Side-chain swaps in a minibinder against a PPC domain

A strand-borne histidine, with an aspartate and an arginine nearby, is the most distinctive residue of the site studied here on a PPC domain-containing protein from Bacillota. The binder is a 64-residue design with three helices. Every structure and binding effect described is computed rather than measured.

The target sequence is: MKETRVQYATGEIGKTVAGRLLPGTDLITGIEEICKANDITYASIANCFGSFQEAAYMYLVPQEESVVGAGYGELFVADGPVEFLNGTGVVCQRDGDYDTHFHATMCDKEGKVFGGHMVKDKTPVLTTVDLVINEVKHVHMYRDYDKETELIQFNPKAKA

The starting binder is: DNREYVRYLYRHFGFPNEDAFLRNQFRAYLNRHGRRGRLSDRERERAYRDFRERWLREGPRPYR

The starting binder serves as the current lead until a mutant improves on it, and swaps always name binder residues. In Tyr5Phe/Leu9Met/Pro62Gln, the outgoing helix 1 tyrosine hydrogen-bonds to the backbone of target Lys120 and rests against Asp121 and Lys122. The leucine touches target Leu75 and Val119, and the loop proline makes little contact. This mutant is predicted to bind about as strongly as the lead and is set aside. Phenylalanine loses the hydrogen bond but reaches target Leu75 and Val119, methionine adds target Met58, and glutamine pairs its backbone with target Val77, so gains may offset losses.

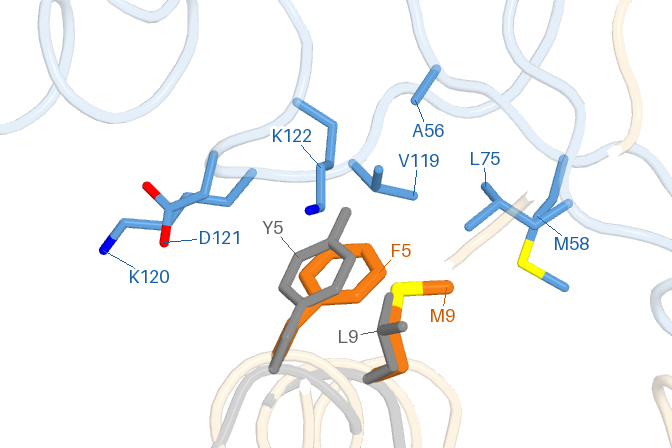
Tyr5Phe/Leu9Met near target Met58, Leu75 and Val119, with old side chains gray, new ones orange and target residues blue. Only one of the repeated predictions is pictured each time, with dashes for its possible hydrogen bonds; only those that persist from model to model count as bonds in the text.

Tyr5Ile/Pro60Leu/Pro62Asp replaces the same tyrosine and proline, plus loop Pro60, which lies against target Leu75, Val77 and Lys122. The modelled grip on the target loosens. Isoleucine touches only target Lys122, and binder Leu9 loses target Leu75. A short, branched side chain may fill position 5 poorly, although the loop swaps could also contribute.

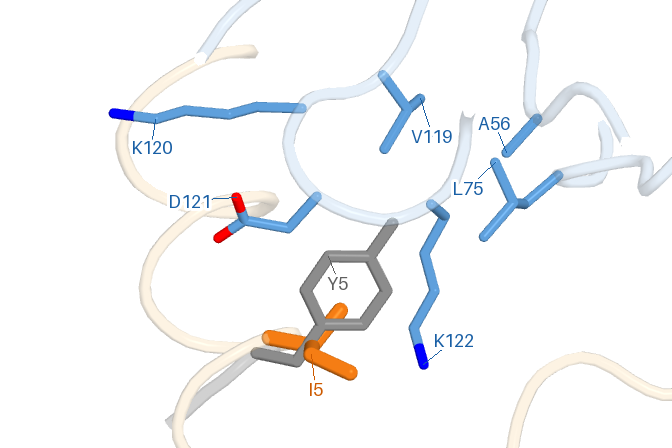
Tyr5Ile beside target Leu75, Lys120 and Lys122.

His12Asn/Arg27Lys alters a helix 1 histidine that hydrogen-bonds to target Asp99, His117 and Arg143, and a helix 2 arginine paired with target Glu65. The predicted outlook for binding is negative. Lysine preserves the salt bridge, whereas asparagine makes none of the histidine's bonds, probably because it is too short to span the polar cluster.

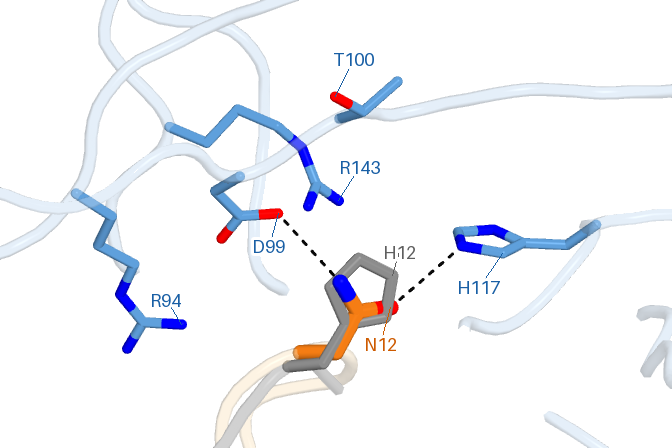
His12Asn among target Asp99, His117 and Arg143.

In Arg11Lys/Asn24Pro, the original helix 1 arginine forms a salt bridge with target Asp95 and bonds through its backbone to target Arg94. The helix 2 asparagine bonds to the backbone of target Tyr72. The model says these swaps weaken the interface. Of those links only the one to Arg94 survives, and binder His12 loses target Arg143. Proline cannot donate a hydrogen bond and may also strain the helix.

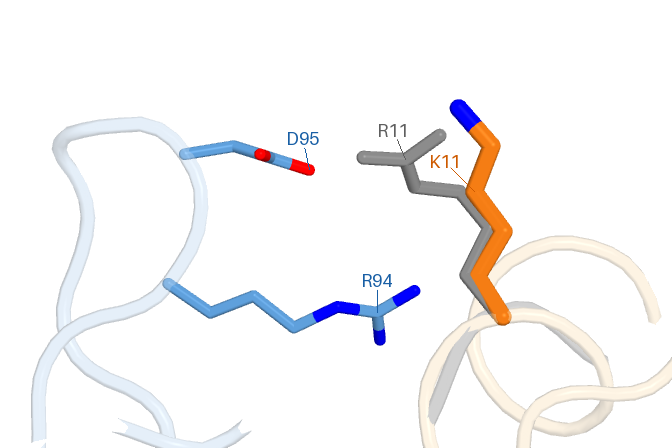
Arg11Lys with target Arg94 and Asp95.

Tyr5Trp/Phe26Leu exchanges the tyrosine bonded to target Lys120 and a helix 2 phenylalanine with no stable target contact. Predicted binding goes up, and the mutant becomes the current lead. Tryptophan retains the backbone hydrogen bond and the packing against target Asp121 and Lys122 while adding Leu75. Its broad ring, which carries a hydrogen-bond donor, is a plausible cause, though neither swap is tested alone.

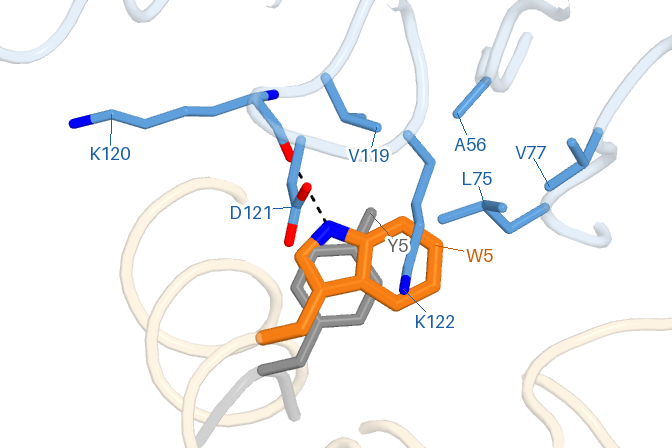
Tyr5Trp beside target Leu75, Lys120, Asp121 and Lys122.

Tyr8Met/Leu9Trp/Gln25Phe replaces a helix 1 tyrosine that touches target Val119 and bonds to the Lys120 backbone, the leucine against target Leu75 and Val119, and a helix 2 glutamine bonded to the backbone of target Gly73 and Leu75. For predicted binding, the combination is severely detrimental. The model cannot place the binder reliably, so there are no new contacts to interpret; crowding and lost hydrogen bonds are only possibilities.

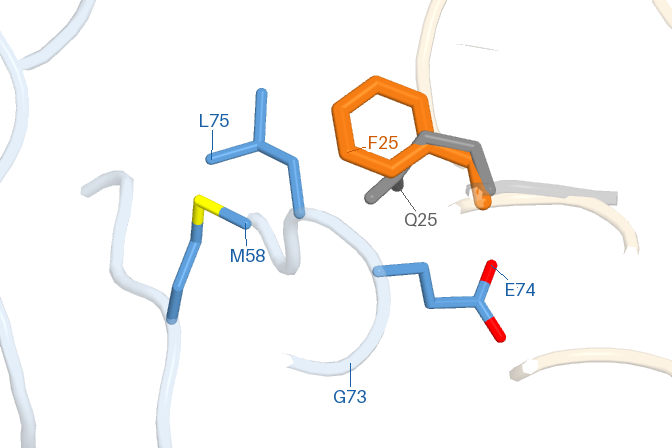
Gln25Phe with target Met58, Gly73, Glu74 and Leu75.

Tyr10Ala/Arg42Glu/Phe51Tyr changes residues in helices 1 and 3 that have no lasting contact with the target. The mutant is expected to bind about as strongly as the lead, which stays in place. The new side chains also remain off the interface, which probably explains the tolerance.

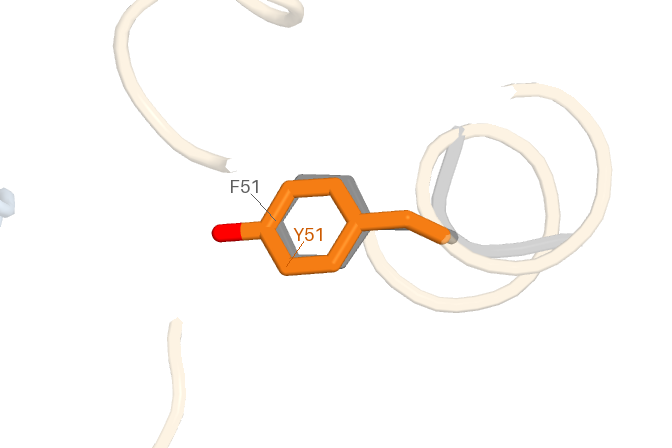
Phe51Tyr, with no target residue close enough to draw.

Asn31Arg/Pro62Ala/Tyr63Phe involves helix 2 and the terminal loop, and of the three old residues only the tyrosine even grazes the target in the current lead. The computed grip tightens, and all three swaps are carried forward. Binder Arg31 forms a salt bridge with target Glu65, while binder Arg61 gains one with target Glu54. Since the alanine and phenylalanine contribute little contact, better charge pairing seems the likeliest reason, perhaps helped by a shifted loop.

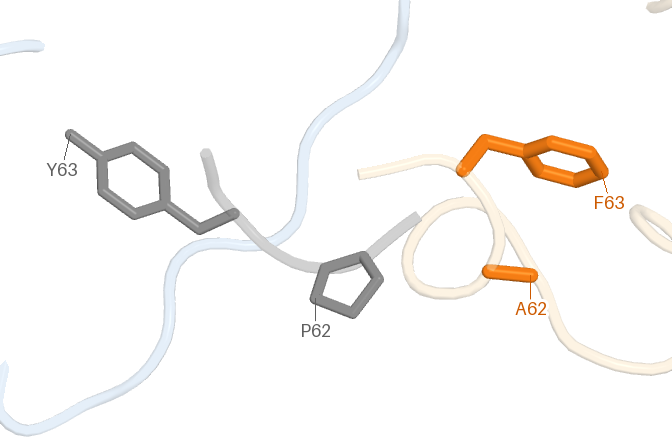
Pro62Ala/Tyr63Phe, with the old binder laid onto the new pose and no target residue near enough to draw.

Tyr10Ala/His33Arg/Phe51Tyr swaps one residue in each helix, none steadily engaged with the target. The predicted outlook is neutral, and the lead is retained. None of the replacements finds a target partner, consistent with the lack of effect.

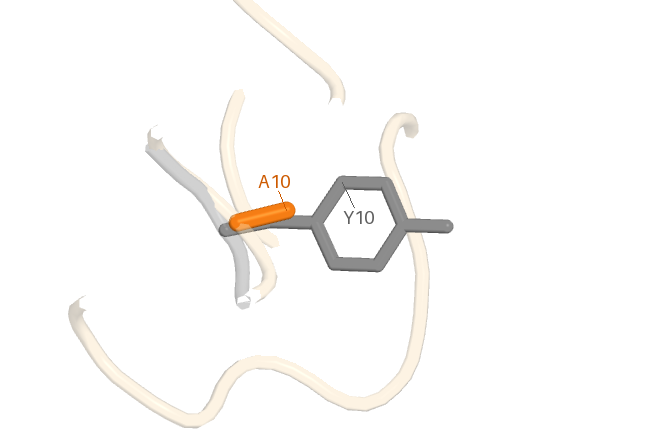
Tyr10Ala, with no target residue within drawing range.

His33Arg/Arg35Leu changes helix 2 and the following loop at positions without stable target contacts. The model leaves the interface about as strong as before, and the swaps are not kept. No contact is gained or lost.

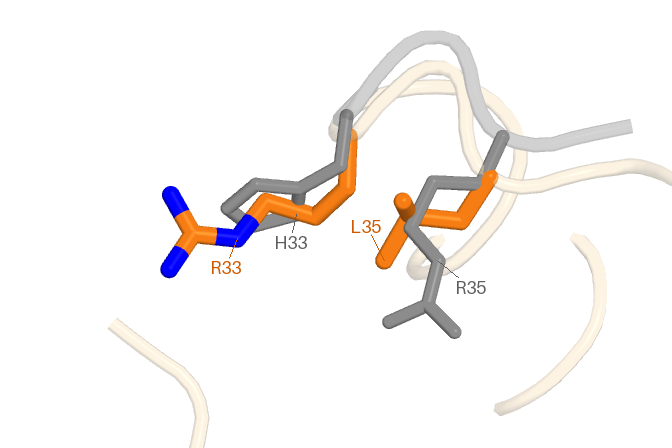
His33Arg/Arg35Leu, with no target residue close enough to show.

Arg31Pro/Phe63Ile replaces the arginine paired with target Glu65 and the phenylalanine that brushes target Glu74. Predicted binding goes down. Neither new residue holds a contact, and binder Arg32 stops packing against target Glu74. Both the missing salt bridge and a proline within helix 2 could be responsible.

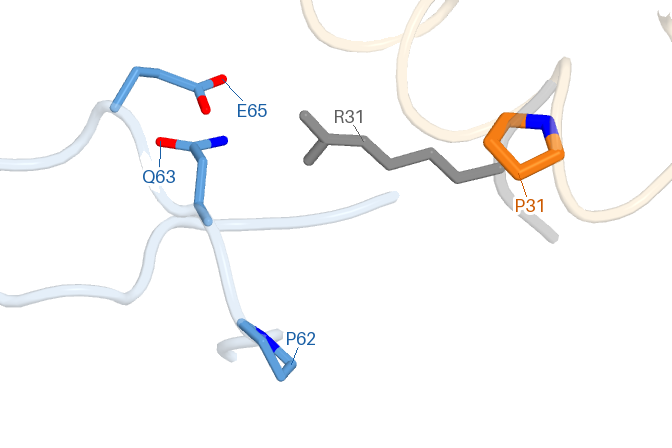
Arg31Pro near target Pro62, Gln63 and Glu65.

His33Arg/Arg42Glu combines swaps in helices 2 and 3, where the old residues have no steady target partner. As far as modelled binding goes, the pair is neutral, and the lead is unchanged. The new charges form no target contacts either, which presumably limits their influence.

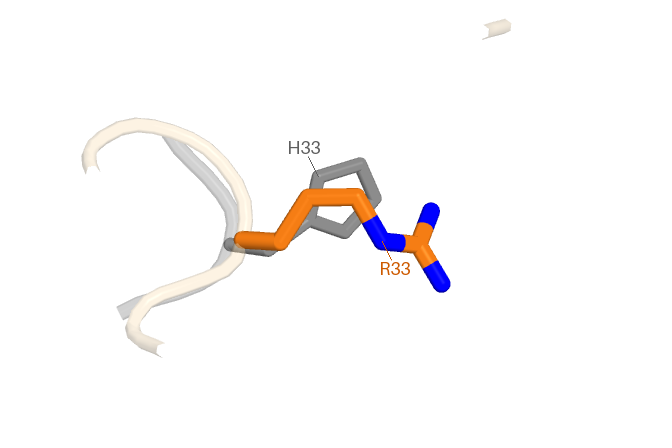
His33Arg, with no target residue near enough to appear.

In Trp5Tyr/Arg32Glu/Phe63Tyr, the outgoing tryptophan by now also touches target Ala56. The helix 2 arginine pairs with target Glu74 and lies against Phe76, and the phenylalanine skims target Glu74. This mutant is predicted to bind more weakly than the lead. Binder Tyr5 keeps target Leu75 and the Lys120 bond but misses Ala56, and the salt bridges from binder positions 31 and 32 vanish. Placing glutamate beside an acidic target residue is a likely cost, although the two reversions may add to it.

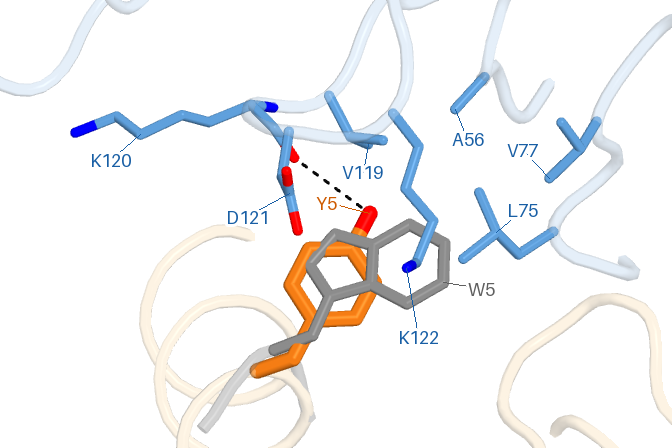
Trp5Tyr beside target Ala56, Leu75 and Lys120.

His33Arg/Arg36Tyr/Arg61Asn replaces two residues lacking steady contacts and loop Arg61, which forms salt bridges with target Glu54 and Asp79 and touches Val77. The predicted grip tightens, making this the current lead. Binder Arg33 now pairs with target Glu74, binder Asn61 bonds to the backbone of target Val77, and the tyrosine stays clear. His33Arg makes no such bridge in the earlier mutants, so any benefit from it seems to depend on the accompanying swaps.

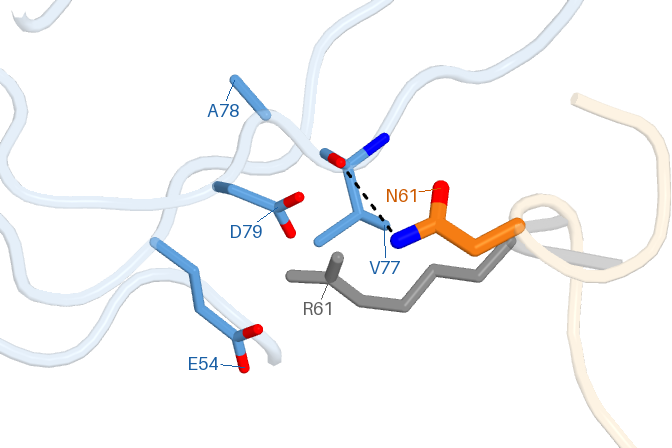
Arg61Asn with target Glu54, Val77 and Asp79.

His12Leu/Arg33Ala/Arg64Leu exchanges the histidine in the polar cluster, the arginine newly paired with target Glu74, and the terminal arginine, which engages target Asp79 and the Val77 backbone. The computed outlook is strongly negative. All these polar links disappear, leaving binder Leu12 against target Val119 and binder Leu64 against target Phe76. Hydrophobic contact apparently cannot replace them.

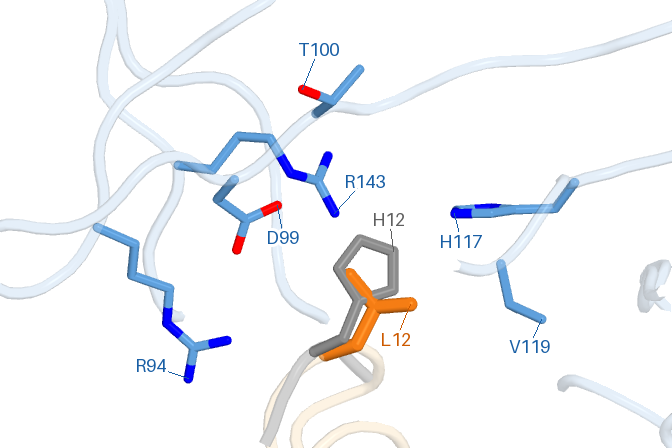
His12Leu among target Asp99, His117, Val119 and Arg143.

Tyr8Phe/Leu9Ala/Asn24Arg alters the helix 1 pair covering target Leu75, Val119 and Lys120, and the asparagine now bonded to target Gln63 as well as Tyr72. According to the model, the interface weakens greatly. Phenylalanine lacks the hydroxyl for bonding to target Lys120, alanine scarcely reaches target Val119, and arginine loses the asparagine's bonds. Thinner packing and fewer hydrogen bonds probably act together.

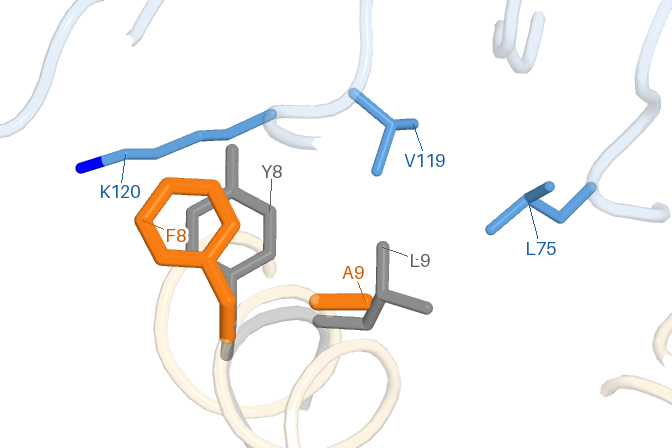
Tyr8Phe/Leu9Ala beside target Leu75, Val119 and Lys120.

Phe21His/Gln25Phe/Asn61Leu replaces a helix 2 phenylalanine that grazes target Met58 and two amides that bond to the target backbone, the glutamine at Gly73 and Leu75 and the asparagine at Val77. Predicted binding falls sharply. All three new residues pack against the target, but those hydrogen bonds are gone. Covering backbone polar groups without offering them partners may be the penalty.

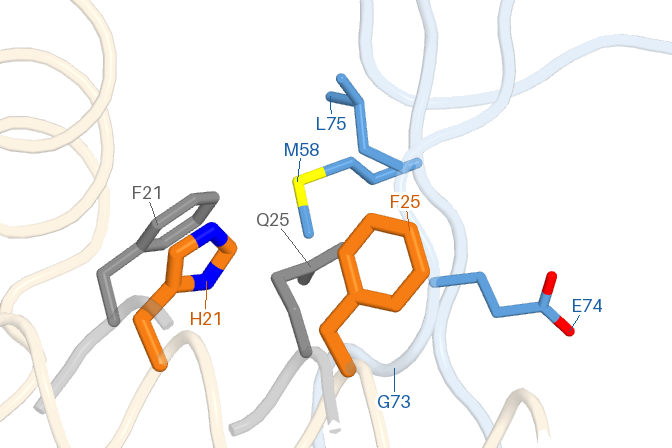
Phe21His/Gln25Phe near target Met58, Gly73, Glu74 and Leu75.

Trp5Pro/Arg27Asn/Pro60Tyr changes the tryptophan bonded to target Lys120, an arginine paired with target Glu65, and the proline against target Leu75 and Val77. For modelled binding, the set is highly detrimental. Binder positions 5 and 27 lose their contacts, while binder Tyr60 takes over the tryptophan's partners, including the hydrogen bond. That rescue seems insufficient, perhaps because the salt bridge is lost and proline disturbs helix 1.

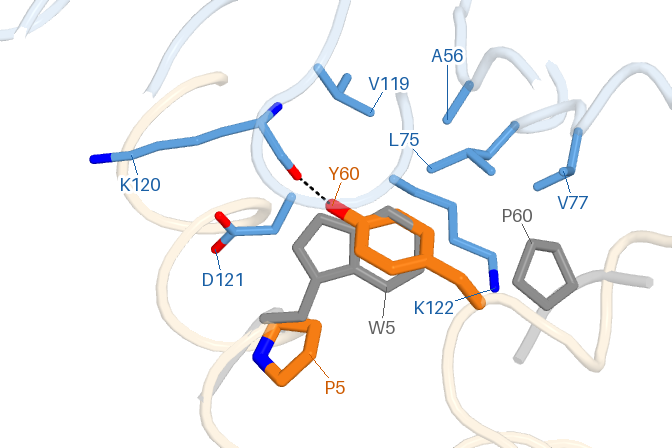
Trp5Pro/Pro60Tyr near target Ala56, Leu75 and Lys120, with the old binder laid onto the new pose.

The best design overall carries Tyr5Trp/Phe26Leu, Asn31Arg/Pro62Ala/Tyr63Phe and His33Arg/Arg36Tyr/Arg61Asn. It is predicted to bind far better than the starting binder, with a confidently modelled interface.

Its sequence is: DNREWVRYLYRHFGFPNEDAFLRNQLRAYLRRRGRYGRLSDRERERAYRDFRERWLREGPNAFR

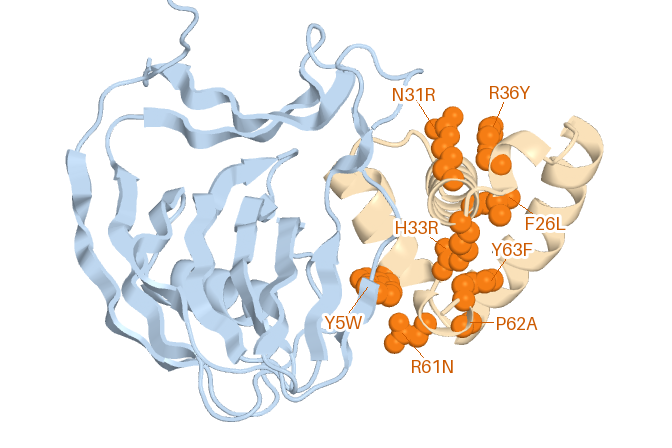
The final complex, with the target pale blue, the binder pale orange and side chains that differ from the start as orange spheres.

Because the swaps come in groups, preferences at single positions remain inferences. On binder helix 1, the predictions favor aromatic hydrogen-bond donors, Trp5 and Tyr8, at the backbone of target Lys120, and His12 among target Asp99, His117 and Arg143. Hydrophobic binder Leu9 and the unvaried Phe13 cover the target patch around Met58, Leu75 and Val119. The predictions also favor amides at binder positions 24, 25 and 61 to satisfy the target backbone, and positive side chains at 27 and 31 for target Glu65, at 32 and 33 for target Glu74, and at 64 for target Asp79.

The predictions disfavor prolines at helical contact positions, an acid facing target Glu74, small side chains at binder positions 5 and 9, and hydrophobic replacements for the polar anchors. Swaps away from the interface, as at binder positions 10, 35, 42 and 51, appear tolerated but bring no expected gain.